Student: The target is a bacterial BFN domain-containing protein: MEEVTIDSIRVSLTNYQRVVILKLKSEDRYVPIWVGSNEADAIAIKLQKVSLPRPLTHDLIISLLNEVGVSIEYILIESLKEETFYAKIAIRKNNNIIFLDSRASDAIALSVRSQAPIFINEDVVEKASVTLDHEHEKALKKNENSDDISNFEKSEENKQRENLSDFVEFIDTLDLEGFGEN

The starting minibinder is: QNFFSKYGLLFFDNVGGLKKALKIYKRLRKKAIKFAEEKGFSEEEEEEALIRLAQVFQEKYEKLLERRRRRRQ

A model of the two together, with the target as the first chain:
Amino acid sequence: MEEVTIDSIRVSLTNYQRVVILKLKSEDRYVPIWVGSNEADAIAIKLQKVSLPRPLTHDLIISLLNEVGVSIEYILIESLKEETFYAKIAIRKNNNIIFLDSRASDAIALSVRSQAPIFINEDVVEKASVTLDHEHEKALKKNENSDDISNFEKSEENKQRENLSDFVEFIDTLDLEGFGEN
Amino acid sequence: QNFFSKYGLLFFDNVGGLKKALKIYKRLRKKAIKFAEEKGFSEEEEEEALIRLAQVFQEKYEKLLERRRRRRQ
């Protein structure tokens, strides 16, 4: 299993879902995990060291563990099955370790509260990891030639280019200063 | 096309600032969709246009975050 850190939490502008970006300590590979908004908030609040007047659910879970005399040793992102990440929370009680099944999002939210390390199995890394693309991304859509049929070459391609050019001009007219007033 | 550029991803920097940014983006997205409909964009063209809007918005948002970080240092 490989150790990871939390690189960032982000929100998709396509569907407004939250994603936790894990980074392998050993190399520049990343594992994106889509999470619920409550779990993303719980993680972000701790990463940003925000104090709240009342405990969140994950704070309550940590308090419960402390009251019964056990601690989180580590978490493991164990498997990826049908696009769902499965995690285990390794809990130390005396000389024993107990493994709890958990959503990856909850396990991560508990790890930031307990400072427990996060591990991920190599097969999950192979299935789900991405690399940073520092090369220029093409705005070009694929399949200008995907039809491999020359009937595309004039009418449709020119219309698409004209529409995108018109849209770029439209973007230039939008007032984006409402959020960037700083 | 990598994961980081495909979705238009905003850093979850702080809850209030992100909510304001998302509110603005949702308004701009509605305007962009109306523009695409008025111009007769296909569904594929509209999707490409919305990806472009998200990328531009993400770039502006990241520049704002960079300015805030520099001022605090």
């Amino acid at each position: 299993m490989e150790e990871v850190t939390i690189d960032s939490i982000r929100v998709s502008l396509t569907n407004y879902q939250r994603v936790v970006i894990l980074k392998l300590k050993s190399e520049d590979r990343y594992v994106p995990i889509w999470v619920g908004s409550n779990e993303a908030d719980a993680i972000a609040i701790k990463l940003q060291k925000v104090s709240l007047p009342r405990p969140l659910t994950h704070d309550l879970i940590i308090s419960l563990l402390n009251e019964v005399g056990v601690s989180i040793e580590y978490i493991l992102i164990e498997s990826l099955k049908e696009e769902t990440f499965y995690a285990k929370i390794a809990i130390r009680k005396n000389n024993n370790i107990i493994f709890l099944d958990s959503r990856a999002s909850d396990a991560i939210a508990l790890s930031v509260r307990s400072q427990a390390p996060i591990f991920i199995n190599e097969d999950v890394v192979e299935k789900a990891s991405v690399t940073l693309d520092h090369e220029h991304e093409k705005a070009l859509k694929k399949n200008e030639n995907s039809d491999d049929i020359s009937n595309f070459e004039k009418s449709e391609e020119n219309k698409q280019r004209e529409n995108l050019s018109d849209f770029v001009e439209f973007i230039d007219t939008l007032d984006l200063e409402g959020f960037g007033e700083n | 096309q990598n994961f980081f550029s495909k979705y238009g991803l905003l850093f979850f920097d702080n809850v209030g600032g992100l909510k304001k940014a998302l509110k603005i983006y949702k308004r701009l997205r509605k305007k962009a969709i109306k523009f695409a409909e008025e111009k007769g964009f296909s569904e594929e063209e509209e999707e490409e246009a919305l990806i472009r809007l998200a990328q531009v918005f993400q770039e502006k948002y990241e520049k704002l975050l960079e300015r805030r970080r520099r001022r605090r240092q």

All structures here are computed rather than measured, as is every verdict on whether a swap strengthens, weakens or maintains binding.

What does the first step, Y25→L + F35→H in the binder, do?

Tutor: Y25 rests against target L13 and Y16, and F35 against target D166, F167 and F170. The pair is predicted to be strongly deleterious. The binder shifts, and L25 keeps both partners while H35 retains only F167. Reduced hydrophobic coverage at either site may be responsible.

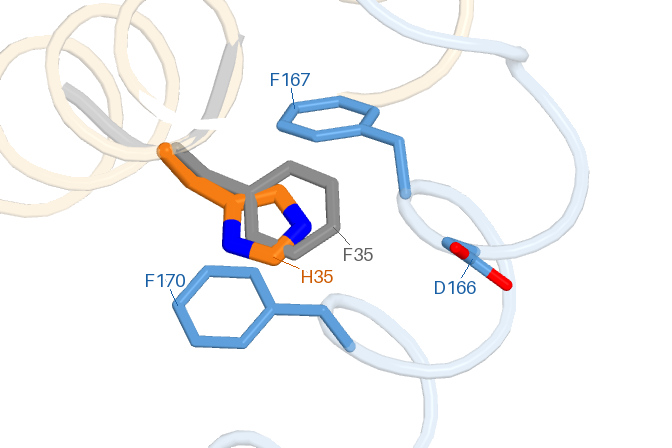
F35→H is shown by target D166, F167 and F170, with the old side chain gray, the new orange and target residues blue. These views use one predicted model apiece and draw its polar contacts as dashes; the discussion ignores those that don't recur across predictions.

Student: What about Y25→S + F35→N?

Tutor: Replacing those same aromatic contacts is predicted to be severely damaging. No reliable binding arrangement emerges, plausibly because small polar groups cannot cover those patches.

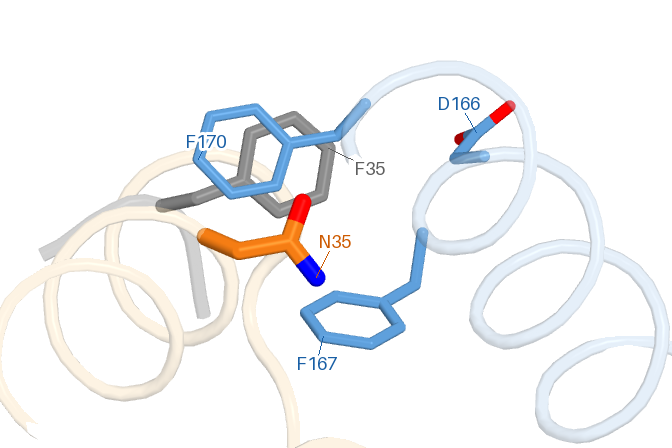
F35→N is overlaid on the earlier pose beside target D166, F167 and F170.

Student: And L53→W + K60→I?

Tutor: L53 touches target F167, while K60 lies along target L176 and F179. The change is predicted to be deleterious. W53 adds target I171, but I60 loses F179, which may outweigh the gain.

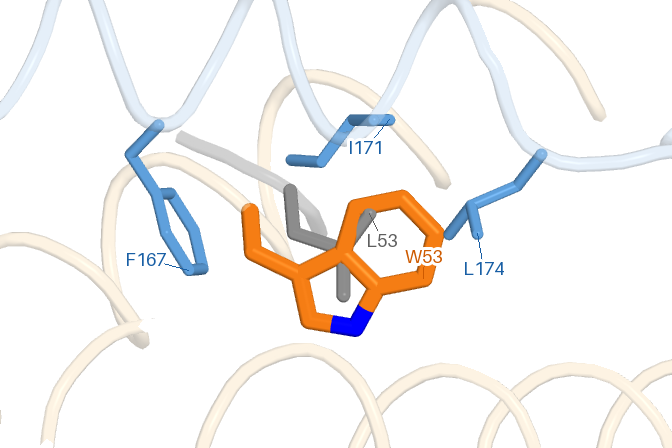
L53→W appears with target F167, I171 and L174.

Student: How does F3→R + L10→V fare?

Tutor: F3 nestles among target I21, P32, W34 and V130. L10, in the binder's strand, pairs backbones with target V11 and touches L13. This step is predicted to be damaging. V10 keeps those contacts, but the binder shifts and R3 meets only target D133, suggesting a cost to vacating the hydrophobic patch.

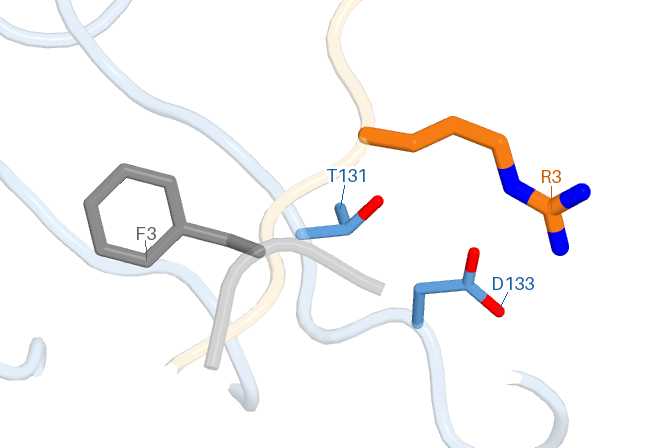
F3→R is drawn with target T131 and D133.

Student: What happens with F35→Y + R67→Q?

Tutor: F35 covers target D166, F167 and F170, whereas R67 only grazes target G180 and N182. The swaps are predicted to be tolerated, though they are not kept. Q67 has no stable partner, and Y35 hydrogen-bonds to target N163, perhaps offsetting its lost packing.

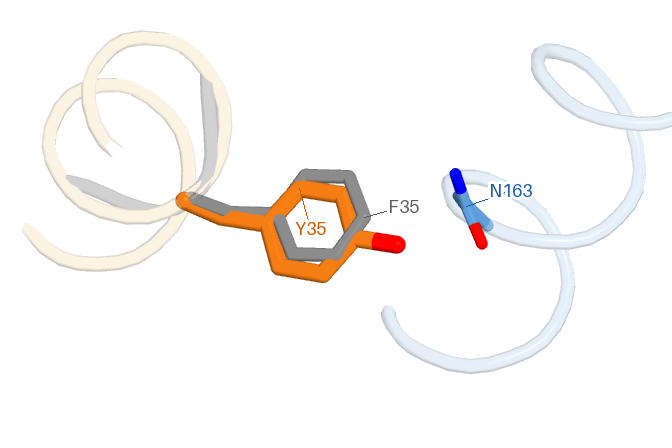
F35→Y appears beside target N163.

Student: And N2→K + K26→Y?

Tutor: N2 contacts target D133, and K26 target Y16. Together the swaps are predicted to be highly deleterious. The binder cannot be placed reliably, so there are no contacts to explain why.

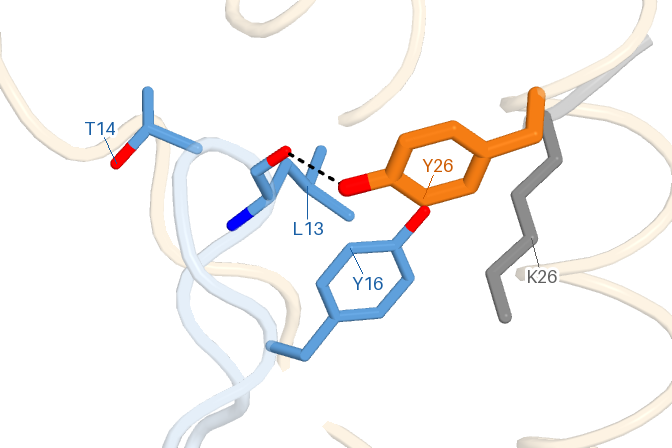
K26→Y is shown with target L13, T14 and Y16.

Student: What does L10→Y do alone?

Tutor: L10 pairs with target V11 and leans on L13. Tyrosine here is predicted to be very damaging, leaving no trustworthy pose. Its ring may be too bulky beside the paired strands.

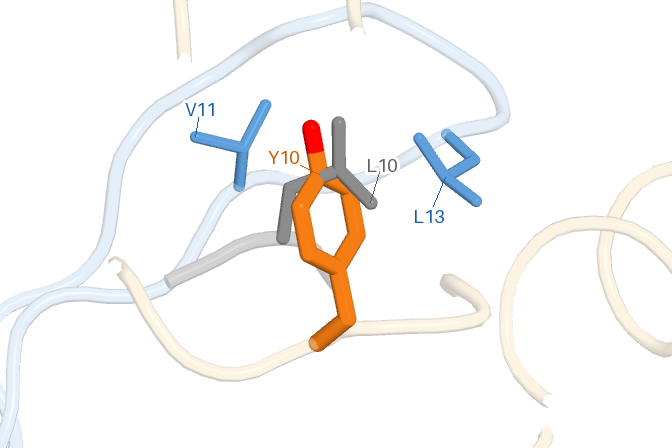
L10→Y is drawn beside target V11 and L13.

Student: How about K20→E + L64→Y?

Tutor: K20 brushes target G178 and E181, and L64 sits against target G180. The result is predicted to be neutral, so the start remains the running best. E20 has no lasting contact and Y64 meets target F179 instead, apparently an even trade.

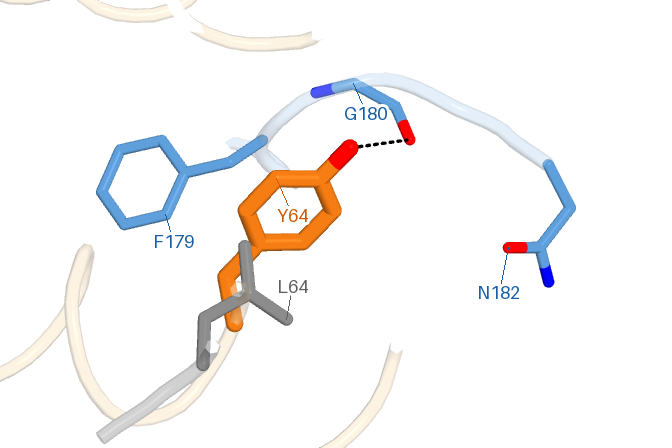
L64→Y appears with target F179, G180 and N182.

Student: And L10→S + D13→S?

Tutor: L10 and D13 make backbone hydrogen bonds to target V11 and Q48, respectively. This combination is predicted to be deleterious. Both bonds disappear, and the binder slips so that its L9 pairs with V11. Leucine's packing on target L13 probably helps hold the strand in register.

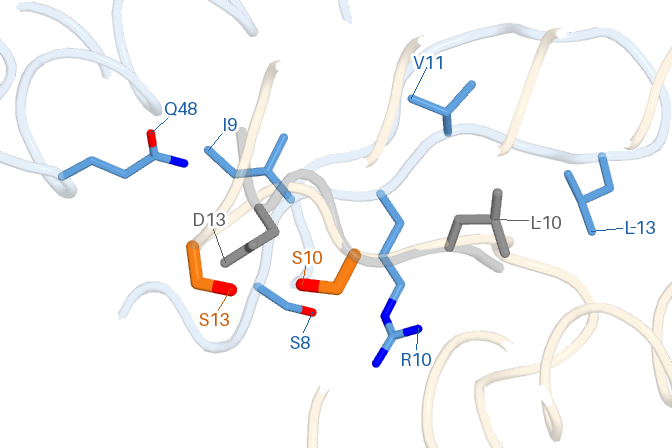
L10→S + D13→S is shown with target S8, I9, R10, V11, L13 and Q48.

Student: What comes of F11→L + E59→L?

Tutor: F11 lies over target S8 and R10, while E59, in the third helix, has no regular partner. The pair is predicted to be beneficial and becomes the running best. L11 only skims the target strand, but L59 reaches target L140, and binder E62 forms a salt bridge with target R10. These added helix contacts may explain the gain, though neither swap is isolated.

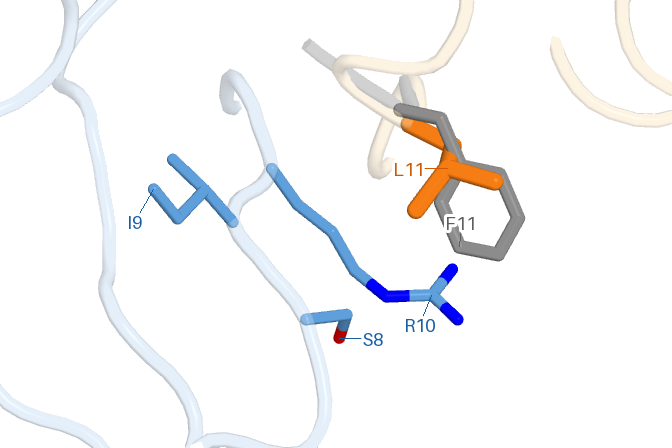
F11→L appears beside target S8, I9 and R10.

Student: What about F3→Y?

Tutor: F3 now touches target P32, W34 and V130. Adding a hydroxyl is predicted to be damaging. Y3 keeps these partners and hydrogen-bonds to W34, but binder N2 loses a bond to target T131. The patch may prefer a wholly nonpolar ring.

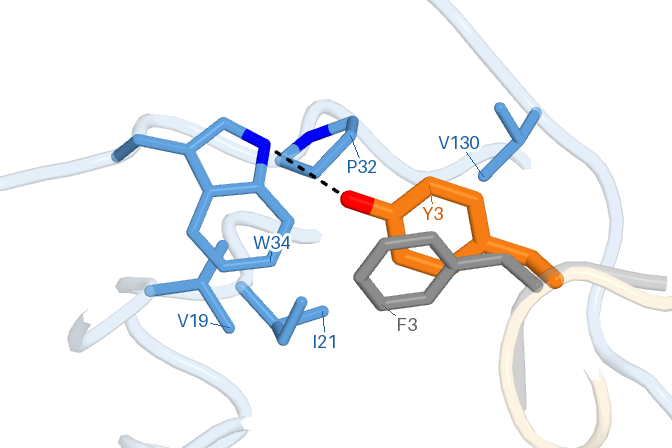
F3→Y is drawn among target V19, I21, P32, W34 and V130.

Student: And A54→M?

Tutor: A54, in the third helix, touches target L13. Methionine is predicted to be advantageous and joins the running best. It reaches target T14 as well as L13, so its longer, flexible chain probably fills space that alanine leaves empty.

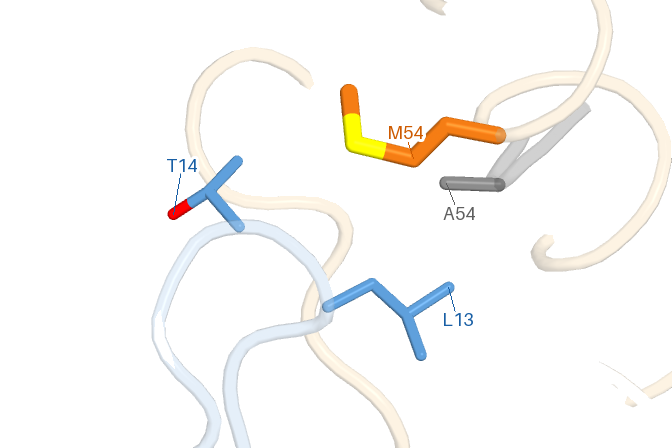
A54→M is shown with target L13 and T14.

Student: How does L10→Y + Q55→R turn out?

Tutor: L10 still meets target V11 and L13, while Q55 lacks a consistent contact. The step is predicted to be strongly deleterious. Again no dependable pose emerges, and the earlier lone swap suggests tyrosine is enough to cause this.

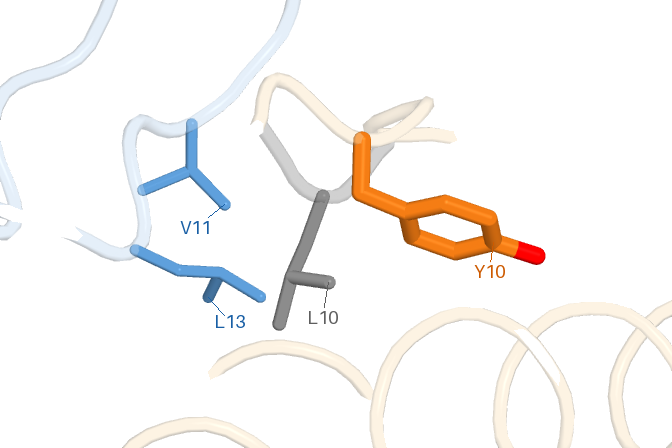
L10→Y appears with target V11 and L13.

Student: And L9→M + R68→L?

Tutor: L9 contacts target R10, S12 and V19, and R68 hydrogen-bonds to the backbone of target N182. These swaps are predicted to be damaging. M9 adds target W34, but leucine's side chain cannot make arginine's bond, which may be the greater loss.

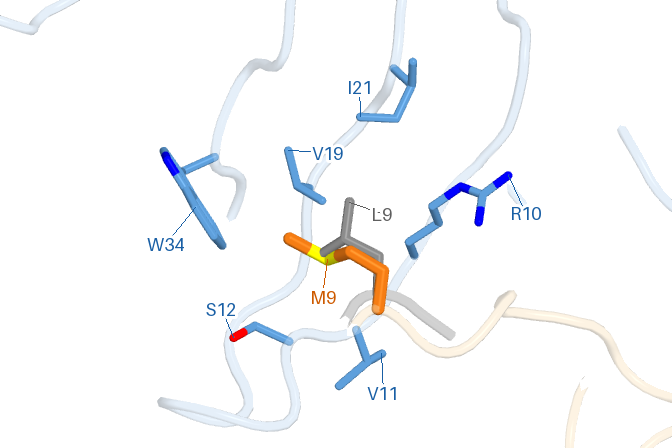
L9→M is drawn with target R10, V11, S12, V19, I21 and W34.

Student: What does S5→E + D13→P do?

Tutor: S5 has no settled partner, and D13 now only brushes target Q48. The effect is predicted to be deleterious. E5 stays unengaged, P13's backbone bonds to Q48, and binder K60 loses target F179. The contacts offer no clear explanation.

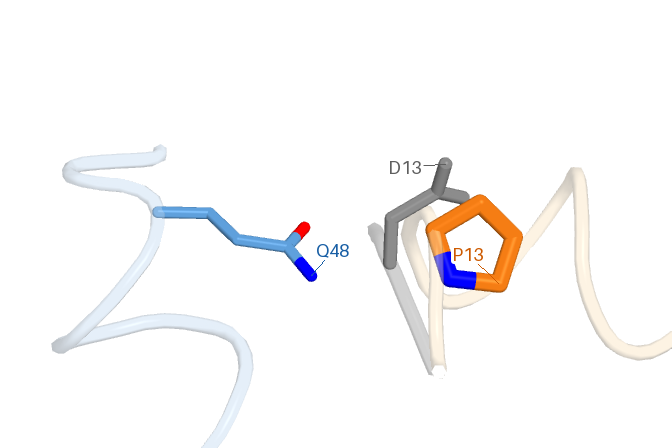
D13→P is shown beside target Q48.

Student: What about L53→M + M54→Y?

Tutor: L53 now lightly touches target F167, I171 and L174, while M54 covers target L13 and T14. This pair is predicted to be severely damaging. M53 settles against F167 and I171, and Y54 keeps both partners, so their contacts hardly explain it. A rigid ring might fit poorly where methionine can bend.

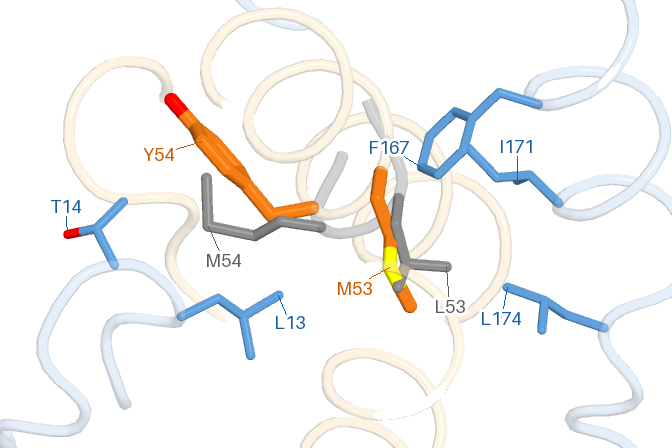
L53→M + M54→Y appears with target L13, T14, F167, I171 and L174.

Student: And E45→Q + L64→N?

Tutor: E45 touches target Q160 and hydrogen-bonds to N163, and L64 rests on target F179 and G180. The combination is predicted to be beneficial and is carried forward. Q45 merely grazes Q160, and N64 keeps only F179. However, binder K31 gains target F170 and binder R68 bonds to F179's backbone, so the benefit may be indirect.

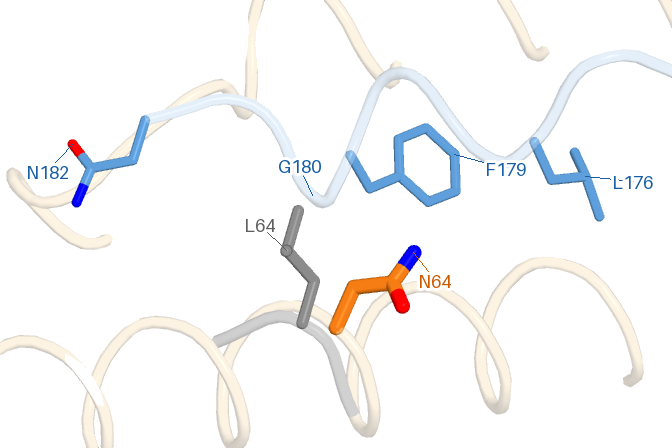
L64→N is drawn with target L176, F179, G180 and N182.

Student: Which design is best overall?

Tutor: The one carrying F11→L + E45→Q + A54→M + E59→L + L64→N, which has a confidently modelled interface and is predicted to be far better than the start: QNFFSKYGLLLFDNVGGLKKALKIYKRLRKKAIKFAEEKGFSEEQEEEALIRLMQVFQLKYEKNLERRRRRRQ

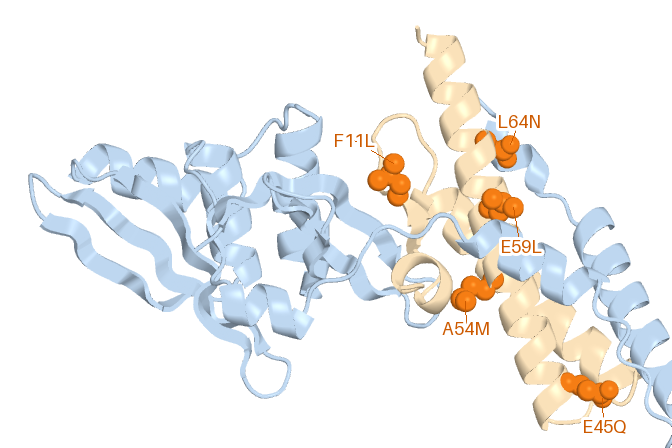
The final complex shows the target in pale blue and the binder in pale orange, with changed side chains as orange spheres.

Student: So what does this target want from a binder?

Tutor: The predictions favor backbone pairing of binder G8, L10 and F12 with target L13, V11 and I9, surrounded by well-fitting hydrophobic side chains. In the binder, that means leucine at 10, phenylalanine at 3 against target P32 and W34, and methionine at 54 over target L13 and T14.

Evidence from paired swaps is less certain. It favors keeping aromatics at binder 25 and 35, facing target Y16 and F167, and arginine at 68 for bonding to the target's backbone. It also favors binder L11 with L59, and Q45 with N64.

The predictions argue against tyrosine at binder 3 or 10 and, more tentatively, against arginine at 3, serine at 10, tyrosine at 54 and small polar residues at 25 and 35.